Designing a nanobody against a phosphopantetheine binding protein

The target was a phosphopantetheine binding protein from Pseudonocardiaceae.

Target sequence: MTVETMETSVLEIFRNVLRNADIGEEADFFEAGGDSLLAIDAIQQIGELVGKDLDPVVIFMYPTPASCAGAVMDLG

Starting nanobody, numbered sequentially along the chain: QVQLVESGGGLVQAGGSLRLSCAASRRDFIIYRMAWFRQAPGKEREFVAKINIGPGTTTYGDSVKGRFTISRDKGKNTVYLQMDSLKPEDTAVYYCAAMAVTRVGGLYERSEYWGQGTQVTVSS

Folding the sequences together gives this model.
């Protein structure tokens, strides 16, 4: 999976979890209304996408779709 | 628990520079963002700068863009605020803040921590 495809997938997961279709790749998950429960939901969906168990701490450390996608690809 | 200690404040002439430090100590918490705020007498607390610890990305308040630089010490929970081209309007108590997370049962709990502040005085 390319970085661009991963960023798009994470962005769509963030949009769905936050119920906000207007956020972009640089939107901060928590500034856009996310919380710890939504972060767990988002990371589970990202983990299913990439076939890995991912720690929700990744979203806290890398809270935008762009940064989160980069971190997920680097961990893999 | 997170404890934050600011240092580096003082008196400086207009046009001068100062570097503030904020050292974080922690137990069982992951710090994911650190920030500087300031408060002048009779004014509301103002956002100065923040850094996301993971990617290292930074954001600045409009009044300090181009003059202040936030940075971090990789491998330590220490951030710095380099303040250049200081103006009397920058006179304030500067506070370090940290956003942290810890696992509580099957969930993650966010918390916010603040330092005691360090005085910066810029004379004309």
């Amino acid at each position: 999976m390319t970085v661009e495809t991963m960023e798009t997938s994470v962005l769509e997961i963030f949009r769905n979890v936050l119920r906000n279709a207007d956020i972009g790749e640089e939107a901060d998950f928590f500034e856009a209304g996310g919380d710890s429960l939504l972060a767990i939901d988002a990371i589970q969906q990202i983990g299913e996408l990439v076939g890995k168990d991912l720690d929700p701490v990744v979203i806290f450390m890398y809270p935008t779709p762009a940064s989160c996608a980069g971190a997920v690809m680097d961990l893999g | 628990q997170v404890q934050l200690v600011e240092s580096g404040g003082g008196l400086v002439q207009a046009g001068g520079s100062l570097r503030l430090s904020c050292a974080a100590s922690r137990r069982d918490f992951i710090i994911y963002r650190m920030a500087w705020f300031r408060q002048a007498p009779g004014k509301e607390r103002e956002f100065v700068a923040k850094i996301n610890i993971g990617p290292g990305t930074t954001t600045y308040g409009d009044s300090v863009k181009g003059r202040f630089t936030i940075s971090r010490d990789k491998g330590k929970n220490t951030v710095y605020l380099q303040m250049d081209s200081l103006k009397p309007e920058d006179t304030a108590v500067y506070y370090c803040a940290a956003m942290a997370v810890t696992r509580v049962g099957g969930l993650y709990e966010r918390s916010e921590y603040w330092g005691q502040g360090t005085q910066v005085t810029v004379s004309s």

All structures and binding effects here are model predictions, and experiments might show something different.

In round 1, three binder substitutions, Tyr32 to Asn, Gly54 to Glu and Tyr108 to Arg, were expected to weaken binding greatly. In the starting design, Tyr32 in CDR1 lay against target Phe60 and Met61, and Gly54 in CDR2 grazed target Met61 and Tyr62. Tyr108 in CDR3 covered target Ile40, Pro56 and Phe60, with a hydrogen bond to Asp55 and a backbone hydrogen bond to Ser36. The variant could not be placed reliably on the target. Removing two rings from a hydrophobic surface was a plausible cause, but no single substitution could be blamed. The starting design remained the template, the best design so far.

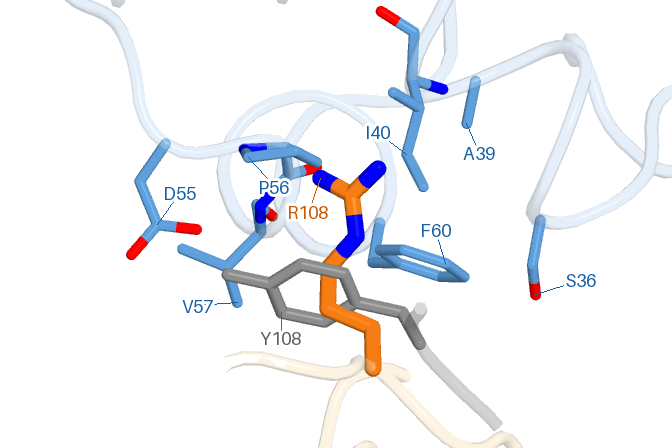
Binder Tyr108 to Arg, laid onto the template's pose near target Ile40, Asp55 and Phe60, with the old side chain gray, the new one orange and target residues blue. Throughout, dashed lines are the polar contacts of just the one model drawn; a bond that most other predictions lack is treated as absent in the text.

In round 2, Arg110 to Met in CDR3 raised predicted binding. The arginine had rested against target Phe30 and Phe60 without forming a salt bridge. Methionine kept both contacts and also reached target Asp35 and Ser36. A flexible, uncharged side chain probably suited the two aromatic rings, since it costs less to take out of water. This variant became the template.

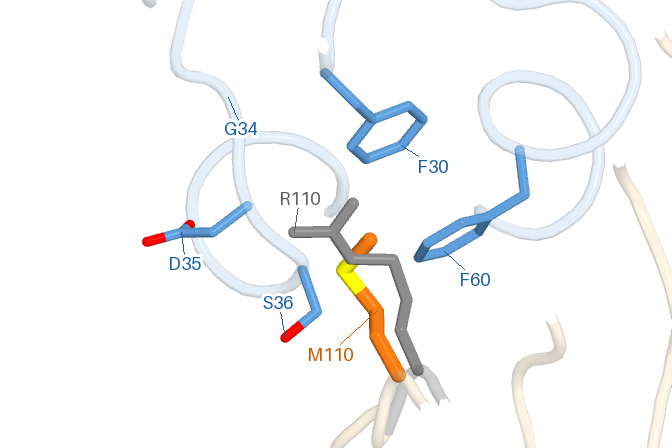
Binder Arg110 to Met, with target Phe30, Asp35, Ser36 and Phe60.

Round 3 combined Tyr32 to Thr, Thr102 to Arg and Tyr108 to Trp, and the direction of predicted binding was upward. Thr32 still met target Phe60 and Met61, while position 102 in CDR3 had no lasting contact before or after. Trp108 kept the backbone hydrogen bond to target Ser36 and the contacts with Ile40, Pro56, Val57 and Phe60, but gave up the hydrogen bond to Asp55. Binder Ile30 also drew back from target Val57. The larger indole ring may have covered the hydrophobic patch better, though its contribution was not isolated. All three substitutions were carried forward.

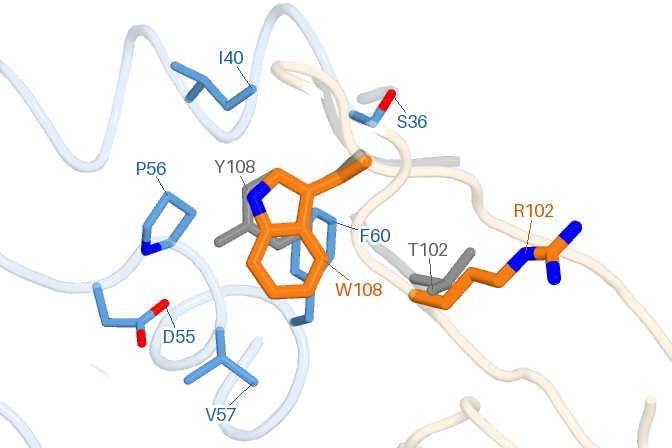
Binder Tyr108 to Trp and Thr102 to Arg, with target Ser36, Ile40, Pro56, Val57 and Phe60.

In round 4, Thr32 to Asn, Arg33 to Leu and Val101 to Gly were flagged for a large predicted loss of affinity. In the template, Thr32 touched target Phe60 and Met61, Arg33 formed a salt bridge with target Asp28, and Val101 in CDR3 leaned on target Phe60. No dependable complex emerged for the variant. Giving up a charge pair and nonpolar contact together may have been too much, and the template was kept.

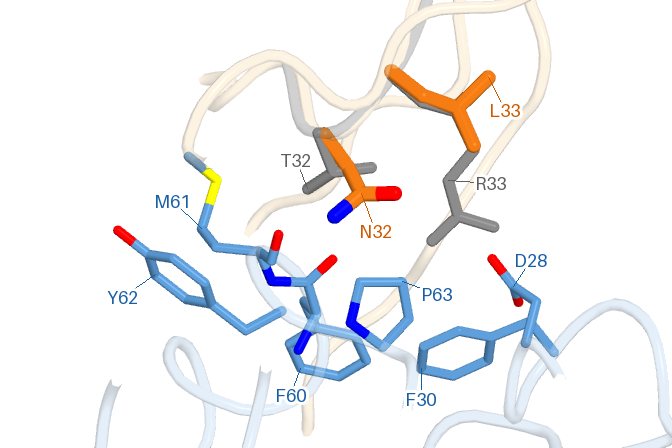
Binder Thr32 to Asn and Arg33 to Leu, laid onto the template's pose near target Asp28, Phe60 and Met61.

In the Gly54 to Leu variant of round 5, modelled binding was far weaker than in the template. Glycine only brushed target Met61 and Tyr62, which might have suggested a gap to fill, yet the leucine variant had no convincing placement. There may have been too little room, or CDR2 may have needed a backbone shape that glycine adopts most easily.

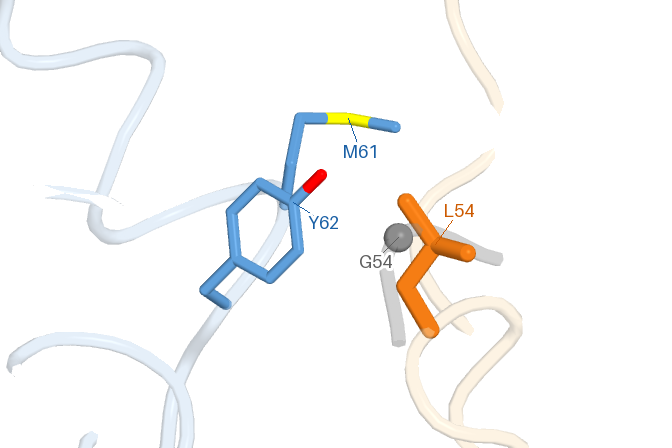
Binder Gly54 to Leu, beside target Met61 and Tyr62.

For Gly54 to Lys in round 6, the prediction in short was much worse binding. Lysine is more flexible than leucine and can turn its charged tip toward water, but it too gave no trustworthy arrangement beside target Met61 and Tyr62. That such different side chains fared alike pointed to bulk or backbone geometry more than polarity.

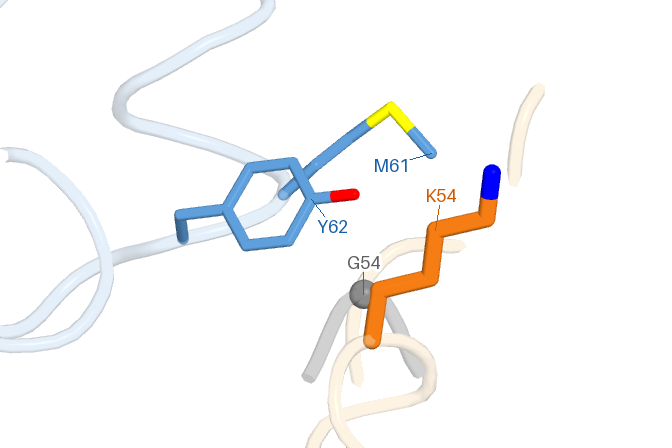
Binder Gly54 to Lys, beside target Met61 and Tyr62.

In round 7, Met110 to Lys was expected to weaken binding sharply. Methionine had lain against target Phe30, Ser36 and Phe60, and with lysine the binding mode became uncertain. A compact charge next to those rings was probably costly. Charge alone was not the whole explanation, because the starting arginine had been accommodated, perhaps helped by its flat group and more widely spread charge.

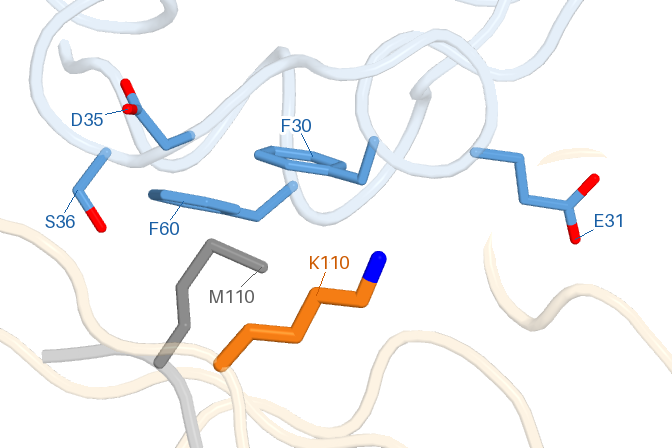
Binder Met110 to Lys, with target Phe30, Ser36 and Phe60.

Round 8 changed Asn52 to Leu in CDR2, and here computed binding rose. Asparagine had made only glancing contact with target Asp28 and Pro63. Leucine settled against Pro63, and binder Lys50 gained a salt bridge with target Asp28. A nonpolar side chain of similar size probably matched the proline ring better, and it may also have helped the neighboring charges pair. Leu52 joined the template.

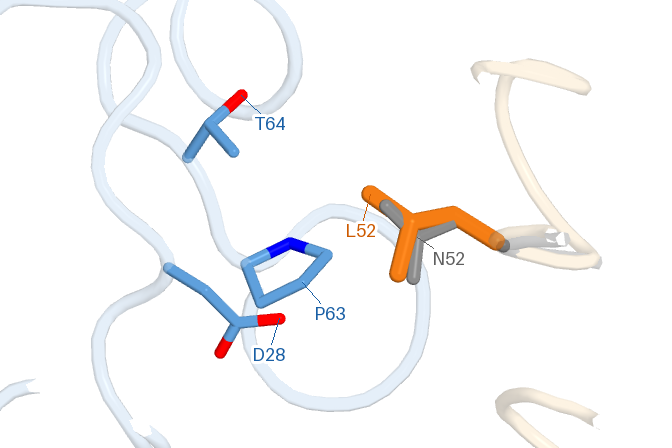
Binder Asn52 to Leu, with target Asp28, Pro63 and Thr64.

For Lys50 to Thr in round 9, the direction of predicted binding was steeply downward. This CDR2 lysine had formed salt bridges with target Asp28 and Glu31, whereas threonine, short and neutral, made no persistent contact. Because the substitution came alone, it was good evidence that the modelled interface depended on a positive charge reaching this acidic pair.

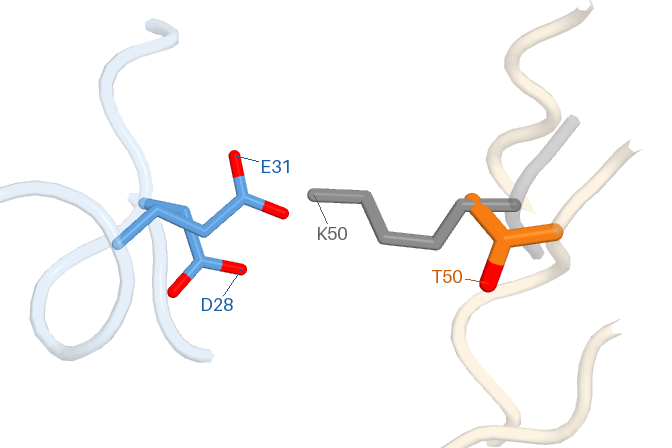
Binder Lys50 to Thr, with target Asp28 and Glu31.

In round 10, Leu52 to Phe was flagged for a predicted loss of affinity. Phenylalanine kept the contact with target Pro63 and also pressed against target Asp28. The ring may have crowded a carboxylate that was better served by salt bridges and water. Touching more of the target did not make a better design, and Leu52 stayed.

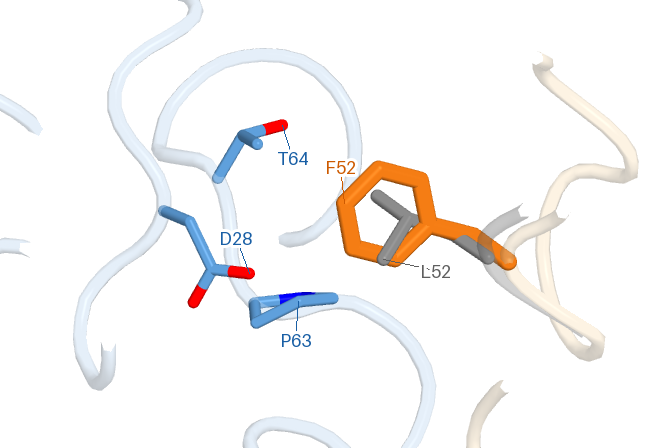
Binder Leu52 to Phe, with target Asp28, Pro63 and Thr64.

In round 11, the variant carrying Arg33 to Ser, Lys50 to Arg and Ile53 to Val was modelled as binding more weakly than the template. Arg33 and Lys50 had each paired with both target Asp28 and Glu31. Ser33 had no stable contact, and Arg50 paired only with Glu31, while Val53 preserved the contact with target Met61. The thinner network of salt bridges was the likeliest cause, although the three effects could not be separated.

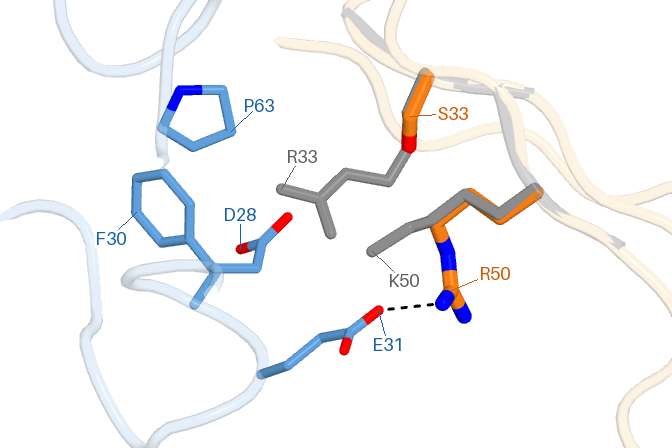
Binder Lys50 to Arg and Arg33 to Ser, with target Asp28, Phe30, Glu31 and Pro63.

The short verdict on Met110 to Pro in round 12 was worse predicted binding. Proline still touched target Phe60 but no longer reached Phe30 or Ser36. Elsewhere in CDR3, Trp108 lost target Ile40 while gaining contact and a hydrogen bond with target Asp55, and binder Arg103 formed a salt bridge with the same aspartate. The short, rigid proline may have shifted the loop, and the new polar contacts apparently did not repay the lost packing.

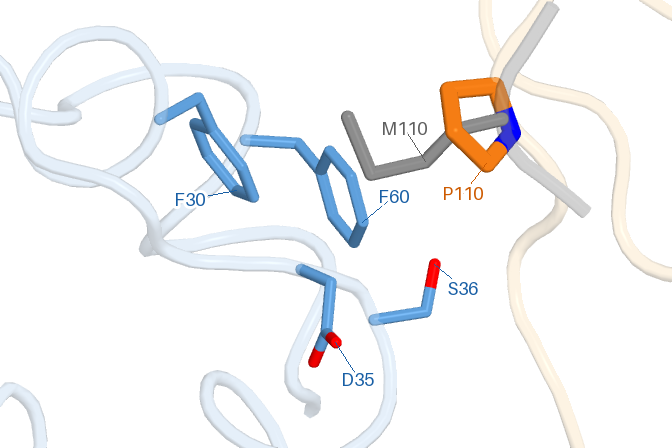
Binder Met110 to Pro, with target Phe30, Asp35, Ser36 and Phe60.

In round 13, Gly54 to Tyr was expected to weaken binding severely. An aromatic ring could in principle have packed with target Met61 and Tyr62, which glycine only skimmed, but no reliable complex was found. The result agreed with those for leucine and lysine, again suggesting that this part of the loop could not house a large side chain.

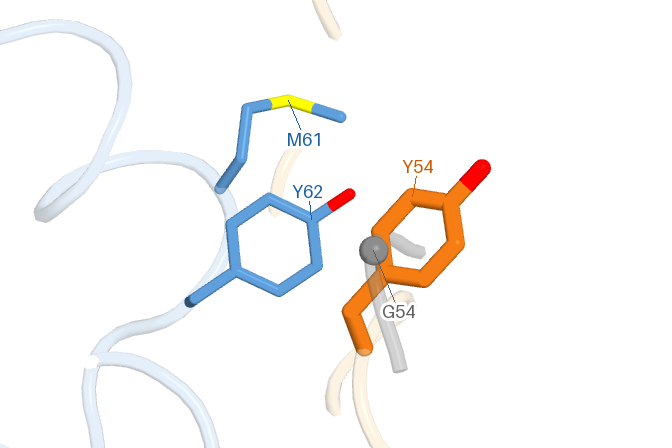
Binder Gly54 to Tyr, beside target Met61 and Tyr62.

Round 14 changed Val101 to Ile, which lowered computed binding. Both residues leaned on target Phe60, so the extra carbon found no new partner, and binder Trp108 lost its contact with target Ile40. Since binder positions 101 and 108 shared Phe60, the larger residue may have nudged the tryptophan out of its best position.

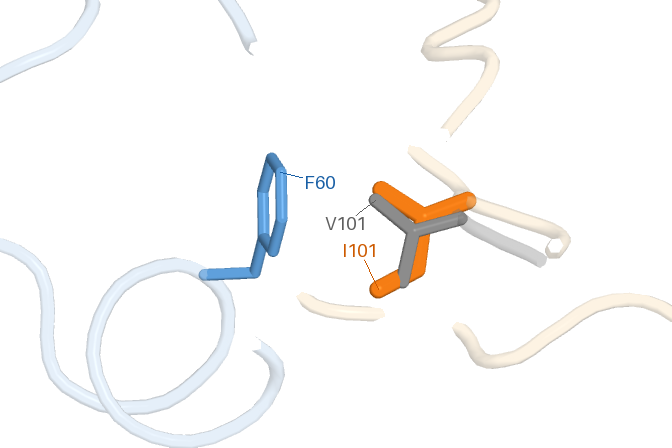
Binder Val101 to Ile, beside target Phe60.

Round 15 brought together Ile30 to Leu, Arg33 to Lys and Gly54 to Ile, and predicted binding moved far downward. Ile30 had been only lightly in touch with target Val57 and Met61, while Arg33 had bridged to target Asp28 and Glu31. The variant's placement was too uncertain to show new contacts. Earlier single substitutions made the loss of Gly54 a sufficient explanation, so little could be concluded about the two conservative changes.

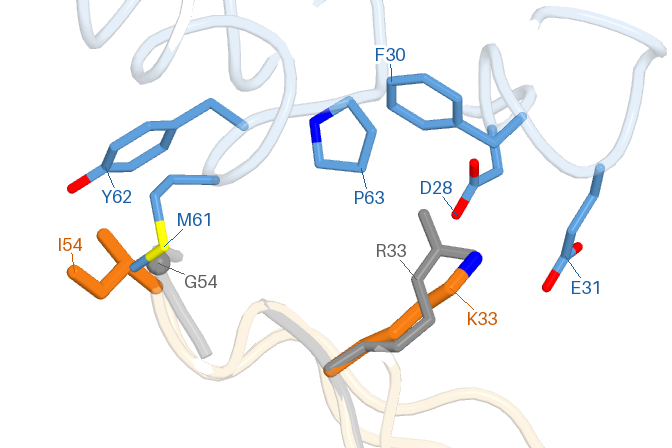
Binder Gly54 to Ile and Arg33 to Lys, laid onto the template's pose near target Asp28, Glu31, Met61 and Tyr62.

In round 16, Ile53 to Phe was flagged as making little difference to predicted affinity. Isoleucine had sat against target Met61, whereas phenylalanine hardly reached it. Meanwhile, the backbone of binder Gly54 gained a hydrogen bond with the backbone of Met61. The gain and the loss may have roughly cancelled, and the template kept Ile53.

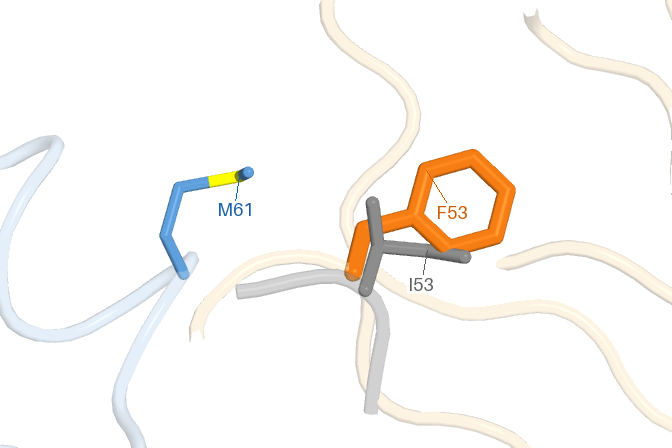
Binder Ile53 to Phe, beside target Met61.

In the Thr32 to Ile variant of round 17, the modelled hold on the target was weaker than in the template. Both side chains met target Phe60 and Met61, so the contacts did not explain the difference. A more hydrophobic residue was not automatically a better one, even facing nonpolar partners.

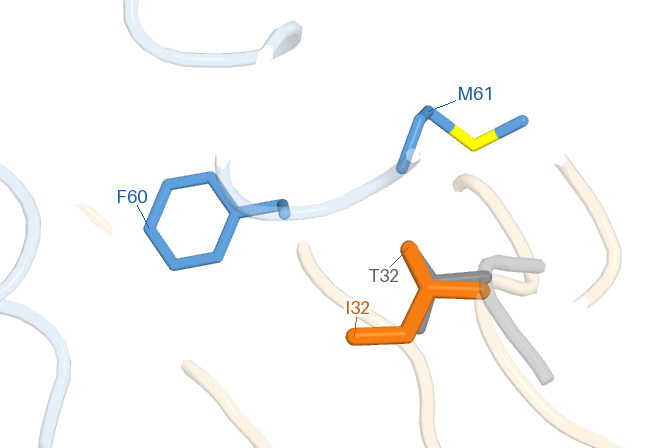
Binder Thr32 to Ile, with target Phe60 and Met61.

For Arg33 to Phe in round 18, the prediction came down to much worse binding. The CDR1 arginine had formed salt bridges with target Asp28 and Glu31, which a neutral ring cannot do, and the variant had no well-defined binding mode. Together with round 9, this suggested that the acidic pair needed both of its basic partners.

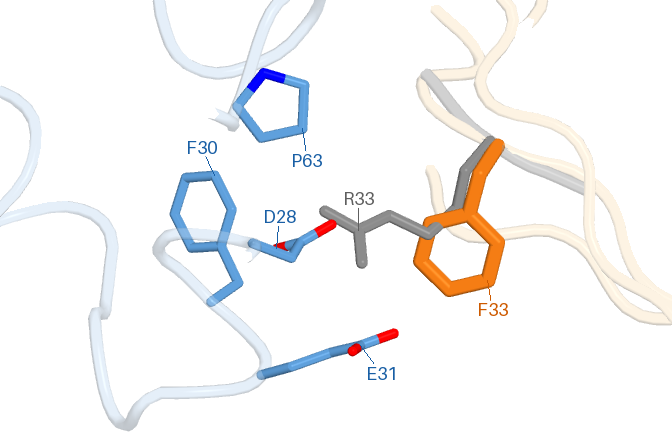
Binder Arg33 to Phe, with target Asp28, Phe30, Glu31 and Pro63.

In round 19, Gly54 to Ala was expected to weaken binding. The added methyl group made closer contact with target Met61 and Tyr62. Binder Ile30 also gained contact with Met61, and binder Arg103 a salt bridge with target Asp55, but binder Ile53 lost its packing against Met61. Even this small addition seemed to rearrange the interface, though it cost less than the larger residues had. Gly54 was retained.

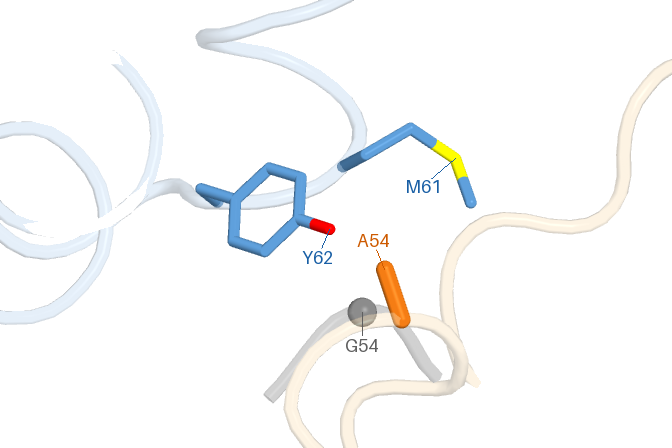
Binder Gly54 to Ala, beside target Met61 and Tyr62.

The best design overall was the template established in round 8, which was predicted to bind far better than the starting nanobody and had a confidently modelled interface. It carried Tyr32 to Thr, Asn52 to Leu, Thr102 to Arg, Tyr108 to Trp and Arg110 to Met.

Final sequence: QVQLVESGGGLVQAGGSLRLSCAASRRDFIITRMAWFRQAPGKEREFVAKILIGPGTTTYGDSVKGRFTISRDKGKNTVYLQMDSLKPEDTAVYYCAAMAVRRVGGLWEMSEYWGQGTQVTVSS

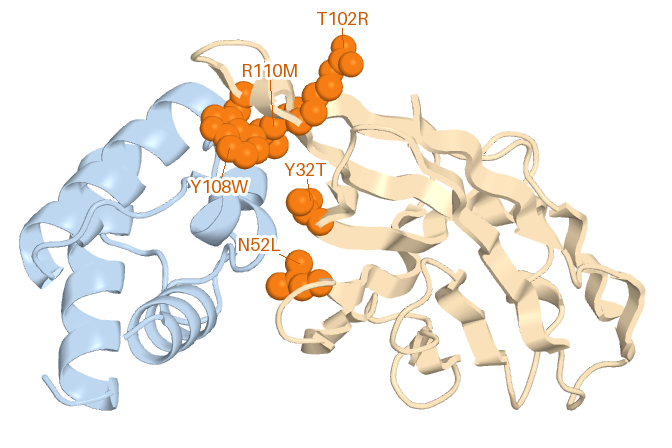
The whole final complex, with the target pale blue, the binder pale orange and the side chains that differ from the start as orange spheres.

The predictions favored a binder that surrounded target Phe60 with well-fitted, largely nonpolar side chains. Binder position 108 suited a large aromatic residue spanning target Ile40, Pro56, Val57 and Phe60, with a backbone hydrogen bond to Ser36. Binder position 110 did best with methionine, which reached target Phe30 and Phe60, and less well with arginine, proline or especially lysine. Valine at binder position 101 and threonine at 32 were each preferred to isoleucine. Thr32, Arg102 and Trp108 arrived together, so their separate worth remained unknown.

At target Asp28 and Glu31, the predictions favored long, positively charged partners, supplied by binder Arg33 and Lys50, and the single substitutions that removed either charge were very costly. In the binder's CDR2, they favored a medium-sized aliphatic residue at 52 against target Pro63, accepted isoleucine or phenylalanine at 53 near target Met61, and preferred glycine at 54 to everything tried. Binder Pro55 lay against target Tyr62 and Ser67 but was never varied. The changes to avoid were neutralizing the basic pair, giving position 54 a side chain, and adding bulk at 32, 52 or 101 beyond what the final design carried.